Side-chain replacements in an antibody Fv designed against pyridoxamine 5'-phosphate oxidase

The target is pyridoxamine 5'-phosphate oxidase from Streptomyces. Its site combines a loop and helix rich in arginine and lysine with a neighboring strand and nearby loops.

Target sequence: MSPDHPQLTAAARGFLALPRTATLTTLRPDGTPHVAPVRFTFDASTGLARVATRAGARKARNVSAGGPAARVALCQADGFRWITLEGRASVEGDPVRLKEAVRRYTARYGAAPPAPPDLAVIEIAVDRVLSLNV

Starting Fv: VH: EVQLVESGGGLVQPGGSLRLSCAASGFTSKINLSNWVRQAPGKGLEWVGQIFHINNTSTTHYAESVKGRFTISRDDSKNSLYLQMNSLKTEDTAVYYCARFEPSPEYKLYWGQGTTVTVSS VL: DIVMTQTPLSLSVTPGQPASISCKSSQSLVDEDDDSYLNWVLQKPGQSPQRLIYEASNRDSGVPDRFSGSGSGTDFTLKISRVEAEDVGVYYCMQDLYGATFGQGTKLEIK

The two are predicted to dock like this:
Amino acid sequence: MSPDHPQLTAAARGFLALPRTATLTTLRPDGTPHVAPVRFTFDASTGLARVATRAGARKARNVSAGGPAARVALCQADGFRWITLEGRASVEGDPVRLKEAVRRYTARYGAAPPAPPDLAVIEIAVDRVLSLNV
Amino acid sequence: EVQLVESGGGLVQPGGSLRLSCAASGFTSKINLSNWVRQAPGKGLEWVGQIFHINNTSTTHYAESVKGRFTISRDDSKNSLYLQMNSLKTEDTAVYYCARFEPSPEYKLYWGQGTTVTVSS
Amino acid sequence: DIVMTQTPLSLSVTPGQPASISCKSSQSLVDEDDDSYLNWVLQKPGQSPQRLIYEASNRDSGVPDRFSGSGSGTDFTLKISRVEAEDVGVYYCMQDLYGATFGQGTKLEIK
Repeated sequence: MSPDHPQLTAAARGFLALPRTATLTTLRPDGTPHVAPVRFTFDASTGLARVATRAGARKARNVSAGGPAARVALCQADGFRWITLEGRASVEGDPVRLKEAVRRYTARYGAAPPAPPDLAVIEIAVDRVLSLNV
Repeated sequence: EVQLVESGGGLVQPGGSLRLSCAASGFTSKINLSNWVRQAPGKGLEWVGQIFHINNTSTTHYAESVKGRFTISRDDSKNSLYLQMNSLKTEDTAVYYCARFEPSPEYKLYWGQGTTVTVSS
Repeated sequence: DIVMTQTPLSLSVTPGQPASISCKSSQSLVDEDDDSYLNWVLQKPGQSPQRLIYEASNRDSGVPDRFSGSGSGTDFTLKISRVEAEDVGVYYCMQDLYGATFGQGTKLEIK
């Protein structure tokens, strides 16, 4: 079987299961970077990363402005251990996708995410992984 | 070219109804974050409500002064936004603008020319 | 509801002189990422509104550099370093954290 996304070692999956924050890098419409701390989940079976956010937040607006070609990077670091997940991103508002994002977030972090009226999820189809000491 | 054009304004009696339209062209973003804003004669700008649409999901929010009376909707086949105004009051008399965010290629908020609604007996 | 309060409501300025407009919000316009959701909008006589400043301090494309925005949280300022005749109109602060609510407006006139 040929997966459509990068395979992670068991150690890398274990690192990503820890309830830590990461940085999310998105590009503003003028090409400058926006970097913000986020909580996220990663589904190794599908290669999908998820970031819950307000649809009106700058990071969500940045992803939307980039259209189908929008690329983002998530970096989780702990000292000299780190993983960066890169991929194409979209902002999704569908109730089914939101429920799945909330479920995975709750499993990783032990509590539901904030639920503003314009809750959305940034879905990242991870296609490149960079790492060290994991 | 990006353009917004409002229409549907007119004279209506208190308690009546009107539907305003906002025709959009030239927008490329898949997220539709659009607002209705009004301006009473000689007064400032007042936000009426917004629609946020992505994929098959729409979320609307309204100012307290219009909640329950006004409804924002969309028609993708006509690339149009609507404001259904019911139970109109004299204080709803205003020029109504639609405004839509387009982040690409420039970071801009676009406005239409406005359409006038007069609520009078 | 986020309430936006502007001062002054009217300014009369000699050409070439500076102008300053204050905007206060009833709650912070900065989110958890420290992004600011404050905009400045100008409505010139007989025209539709146009945005001048977004994210508190960033000028829109084509806006002269004599316009500058500053502030964070609940207190924001728009400055015009040298007022010109084309600057006449009504200036609004506008939040876009939740919805898009406006201040009362500041009418700028030339003496």

Binder residues are marked HC for the heavy chain or LC for the light chain, and unmarked residues belong to the target. Numbering runs sequentially along each chain, without an antibody scheme. Every structure and binding outcome here is a computed prediction, not a measurement.

The first design changes HC serine 104 to arginine, and its predicted binding strength seems far lower than that of the starting Fv, which remains the running best. The serine, in CDR-H3, only grazes Ala65 on the target helix. With arginine there is no reliable bound structure. A long, positive side chain may be hard to fit beside an already basic helix.

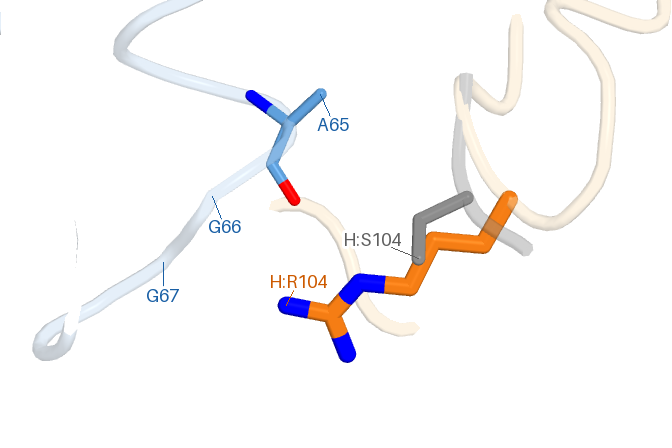
HC serine 104 to arginine, laid onto the earlier design's pose, with the old side chain gray, the new one orange, and target Ala65, Gly66 and Gly67 blue. Only one of the repeated predictions is pictured each time, with dashes for its possible hydrogen bonds; only those that persist from model to model count as bonds in the text.

The model suggests that changing LC leucine 97 to glutamine leaves affinity far lower than before. This CDR-L3 leucine hydrogen bonds to Arg54 through its backbone, and the variant cannot be placed on the target with confidence. Glutamine has the same backbone, so that bond does not explain the loss. The nonpolar side chain may help hold the loop in position.

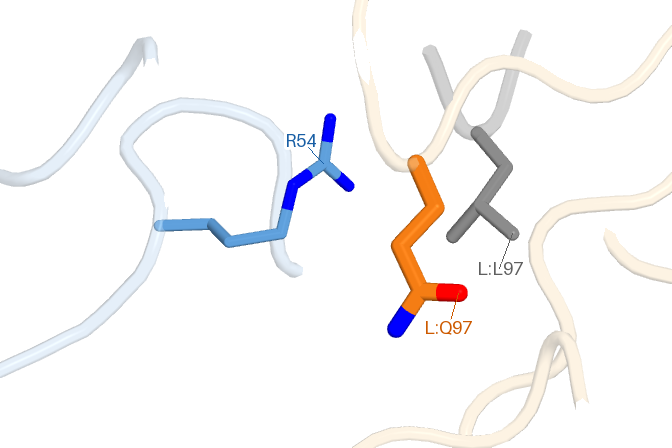
LC leucine 97 to glutamine, with target Arg54.

Changing HC isoleucine 31 to leucine is flagged as possibly neutral for predicted affinity, and the running best stays as it is. In CDR-H1, isoleucine rests against Ser64 and Val91, whereas leucine just brushes Ser64. That this packing can thin at little cost suggests it contributes only modestly.

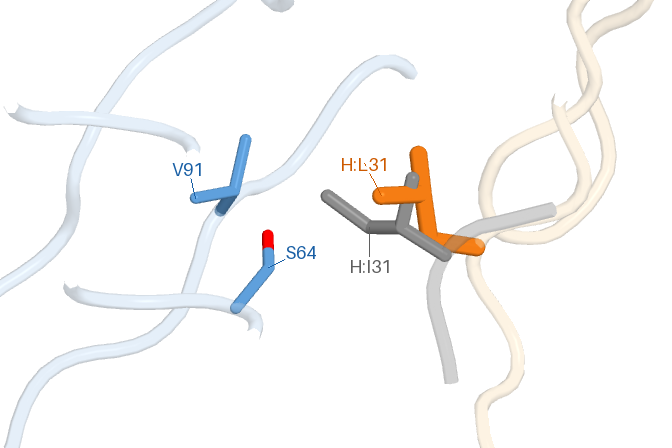
HC isoleucine 31 to leucine, with target Ser64 and Val91.

For HC isoleucine 54 to leucine, the computed verdict is a greatly impaired binder. This CDR-H2 isoleucine lies across Val91, Glu92 and Gly93, where the target strand runs into a loop. Leucine gives no dependable pose. The two side chains match in size and are both nonpolar, so shape is the likely issue: isoleucine branches nearer the backbone.

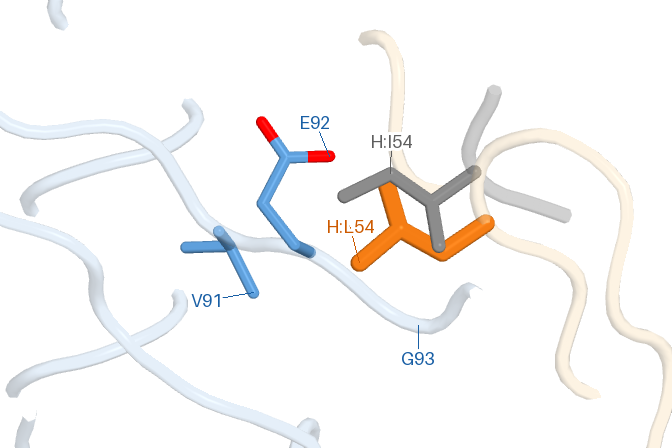
HC isoleucine 54 to leucine, with target Val91, Glu92 and Gly93.

With LC aspartate 35 changed to isoleucine, the binder is expected to bind much less tightly. The aspartate, in CDR-L1, hydrogen bonds to His34 and sits against both His34 and Arg58. No convincing complex emerges for the variant. Isoleucine offers neither a hydrogen-bonding side chain nor a negative charge, which probably suits this polar, basic patch poorly.

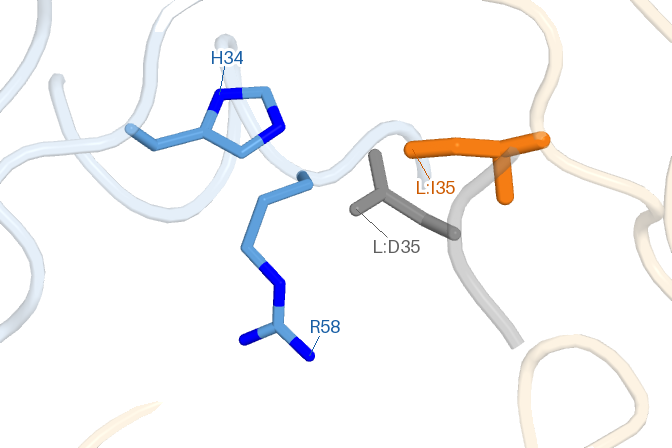
LC aspartate 35 to isoleucine, with target His34 and Arg58.

Predicted binding strength for HC proline 103 to leucine seems higher than for the running best, and the replacement is carried forward. Proline in CDR-H3 touches Ala65, while leucine settles against Ala55 and Gly56. These small residues plausibly leave room for a larger nonpolar side chain, and removing proline may also free the backbone.

Contacts change elsewhere too, and may share in the gain. HC Asn55 moves its hydrogen bond from Glu92 to the Gly93 backbone, and LC Glu32 gains one to Thr53. LC Asp33 shifts its packing from Ala36 to His34, while LC Asp35 loses its hydrogen bond to His34.

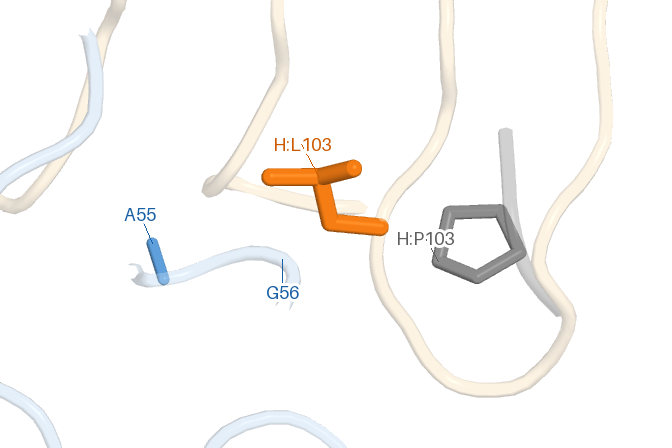
HC proline 103 to leucine, with the old binder laid onto the new pose beside target Ala55 and Gly56.

The model suggests that changing LC tyrosine 37 to glutamine leaves affinity about where it was, so tyrosine stays. In the running best, this CDR-L1 residue leans on Arg54 and hydrogen bonds to the Gly56 backbone. Glutamine keeps only the Arg54 packing, and HC Leu103 also slips off Gly56. LC Glu32 gains packing against Arg54 and a hydrogen bond to its backbone, which may offset those losses.

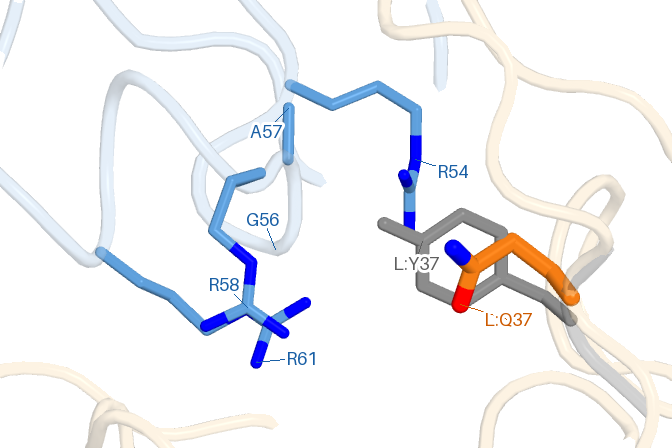
LC tyrosine 37 to glutamine, with target Arg54, Gly56, Ala57, Arg58 and Arg61.

Changing LC glutamate 32 to arginine is flagged for a possible large loss of predicted affinity, and is not kept. The CDR-L1 glutamate hydrogen bonds to Thr53 and forms a salt bridge with Lys59. Arginine gives these up and lies against Arg39, bringing like charges together. HC Leu103 also leaves Ala55 and Gly56 for Arg61, and HC Ile54 loses touch with Glu92. Trading attraction for repulsion is the likely cause.

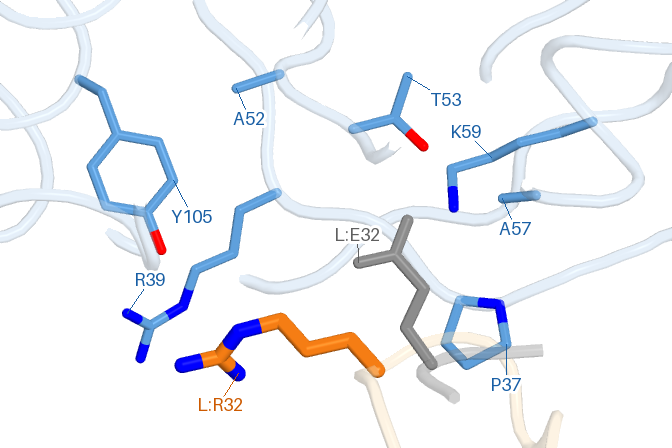
LC glutamate 32 to arginine, with target residues including Arg39, Thr53 and Lys59.

For LC aspartate 33 to arginine, the computed verdict is an impaired binder, and the running best is unchanged. This CDR-L1 aspartate nestles against His34 and Lys59, hydrogen bonds to the backbone of Arg58 and Lys59, and pairs with the Lys59 charge. Arginine instead reaches Val38 and Arg39 and bonds to the Ala52 backbone. The pose shifts, with HC Leu103 moving from Ala55 and Gly56 to Arg61. New contacts, including a salt bridge from LC Glu32 to Arg39, apparently do not repay the loss of the acidic anchor.

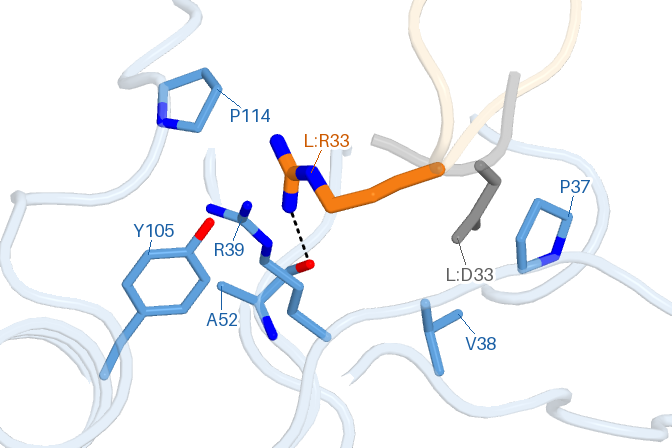
LC aspartate 33 to arginine, with the old binder laid onto the new pose near target Val38, Arg39 and Ala52.

With HC phenylalanine 52 changed to tyrosine, the binder is expected to bind much less tightly, so phenylalanine stays. Its ring, in CDR-H2, rests on Ala55 and Asp118, while the tyrosine design has no trustworthy pose. The only addition is a hydroxyl, which may lack room or be buried without a partner.

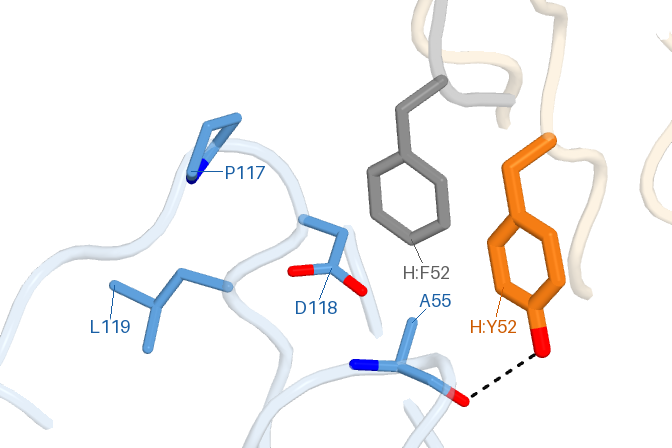
HC phenylalanine 52 to tyrosine, with target Ala55, Pro117, Asp118 and Leu119.

Predicted binding strength for LC leucine 97 to serine seems far lower than for the running best, and the design is set aside. Leucine now lies against Arg54, which serine hardly reaches. LC Asp31 loses its salt bridge to that arginine, although the LC Asp96 backbone gains a hydrogen bond to it, and HC packing on Glu92 and Gly56 falls away. Together with the glutamine result, this suggests that nonpolar bulk here helps organize the contacts around Arg54.

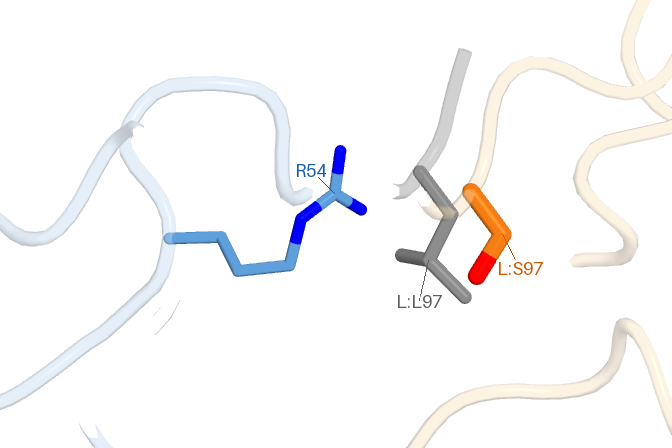
LC leucine 97 to serine, with target Arg54.

The model suggests that changing HC isoleucine 54 to valine leaves affinity lower than before, so isoleucine is retained. Valine keeps the contact with Gly93 but no longer reaches Val91 or Glu92. HC Asn55 loses its bond to the Gly93 backbone, and HC Leu103 its contact with Gly56. Since leucine preserves size and valine preserves branching, the position appears to need both.

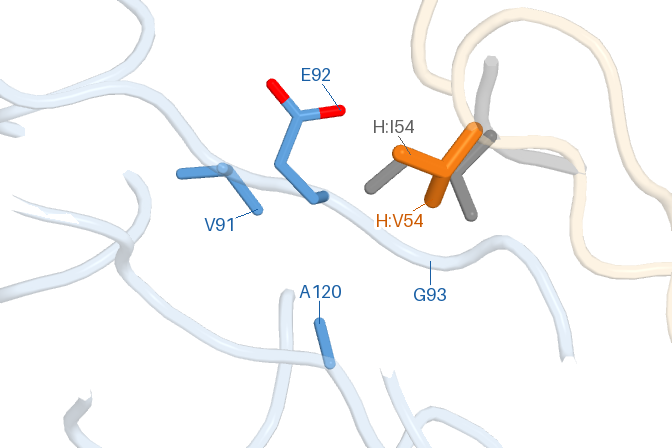
HC isoleucine 54 to valine, with target Val91, Glu92, Gly93 and Ala120.

Changing HC serine 104 to threonine is flagged for a possible gain in predicted affinity, and this design becomes the running best. Serine makes only glancing contact with Arg61, whereas threonine hydrogen bonds to it through the binder's backbone. HC Asn55 also regains its bond to Glu92. Threonine's branch may steady CDR-H3 in a useful shape, without the length and charge of the arginine tried earlier.

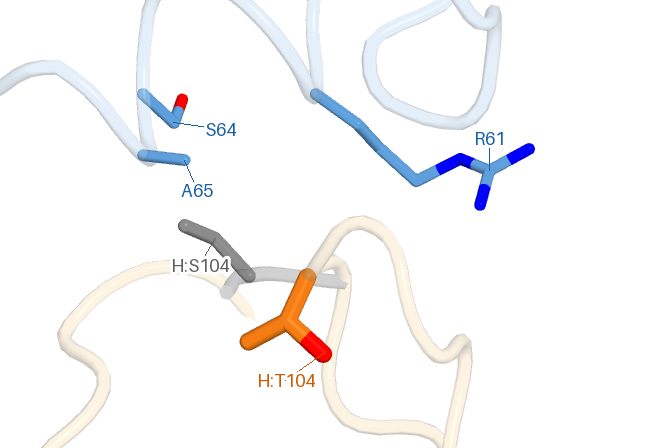
HC serine 104 to threonine, with target Arg61, Ser64 and Ala65.

For LC aspartate 96 to histidine, the computed verdict is an improved binder, and the replacement is carried forward. This CDR-L3 aspartate forms a salt bridge with Arg61 in the starting Fv, but by now only skims Arg54. Histidine makes no lasting target contact, so its own contacts do not explain the gain.

The effect may be indirect. The HC Pro105 backbone gains a hydrogen bond to Arg58, HC Tyr107 meets Gly56, and LC Asp35 comes to rest on Arg58, while LC Tyr37 loses a hydrogen bond to Arg61.

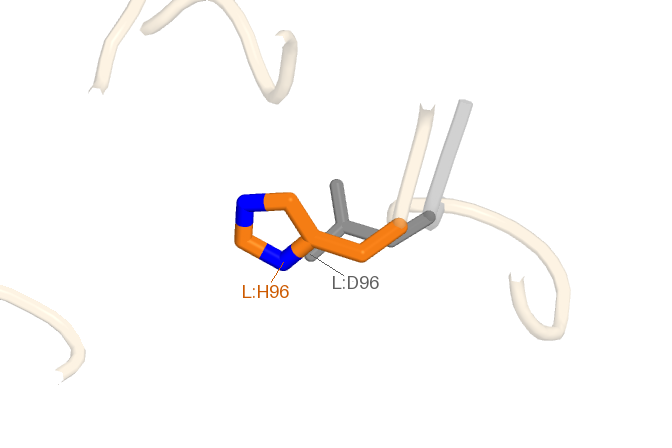
LC aspartate 96 to histidine, with no target residue near enough to be drawn.

With LC aspartate 33 changed to serine, the binder is expected to bind much less tightly, and aspartate stays. Serine hydrogen bonds to Lys59 but lacks the aspartate's salt bridge, its bonds to the target backbone and its packing against His34 and Arg58. LC Asp31 also loses its salt bridge to Arg54, and HC Asn55 lets go of Glu92 and Asp94. New hydrogen bonds from LC Asp35, LC Tyr37 and LC Leu97 apparently do not compensate. Taken with the arginine design, this points to the carboxylate itself as the valuable feature.

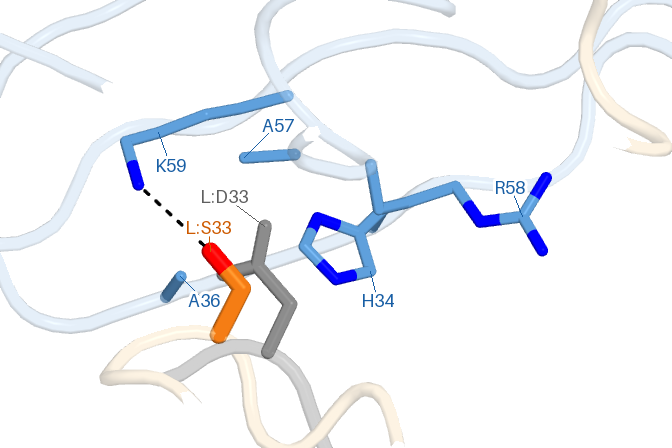
LC aspartate 33 to serine, with target His34, Ala36, Ala57, Arg58 and Lys59.

The best design overall combines HC proline 103 to leucine, HC serine 104 to threonine and LC aspartate 96 to histidine. It is predicted to bind far better than the starting Fv, and its interface is modeled with confidence.

Final Fv: VH: EVQLVESGGGLVQPGGSLRLSCAASGFTSKINLSNWVRQAPGKGLEWVGQIFHINNTSTTHYAESVKGRFTISRDDSKNSLYLQMNSLKTEDTAVYYCARFELTPEYKLYWGQGTTVTVSS VL: DIVMTQTPLSLSVTPGQPASISCKSSQSLVDEDDDSYLNWVLQKPGQSPQRLIYEASNRDSGVPDRFSGSGSGTDFTLKISRVEAEDVGVYYCMQHLYGATFGQGTKLEIK

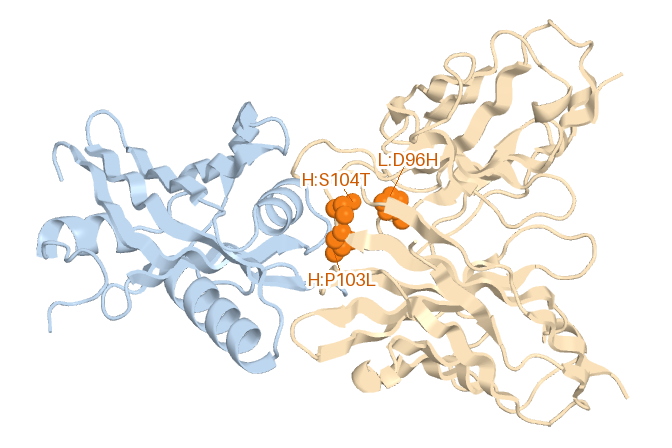
The whole final complex, with the target pale blue, the binder pale orange and the side chains that differ from the start as orange spheres.

Against this target, the predictions favor an acidic light-chain surface facing the basic stretch from Arg54 to Arg61. LC Glu32 and LC Asp33 pair with Lys59, and LC Asp35 with Arg58 and Arg61. LC Asp31 and LC Glu55 also form salt bridges there, though neither is tested by replacement. An acid that hardly engages the target can go, as the preference for LC His96 shows.

They also favor closely fitted nonpolar side chains: HC Ile54 across Val91 to Gly93, HC Phe52 on Ala55 and Asp118, HC Leu103 on Ala55 and Gly56, and LC Leu97, perhaps in a supporting role. Compact threonine is preferred at HC position 104, where the CDR-H3 backbone bonds to the target helix. HC Ile31 and LC Tyr37 each tolerate the one replacement tried. The predictions weigh against adding arginine near the basic patch, removing the engaged CDR-L1 carboxylates, making LC Leu97 polar, and even small changes of shape at HC Phe52 or HC Ile54.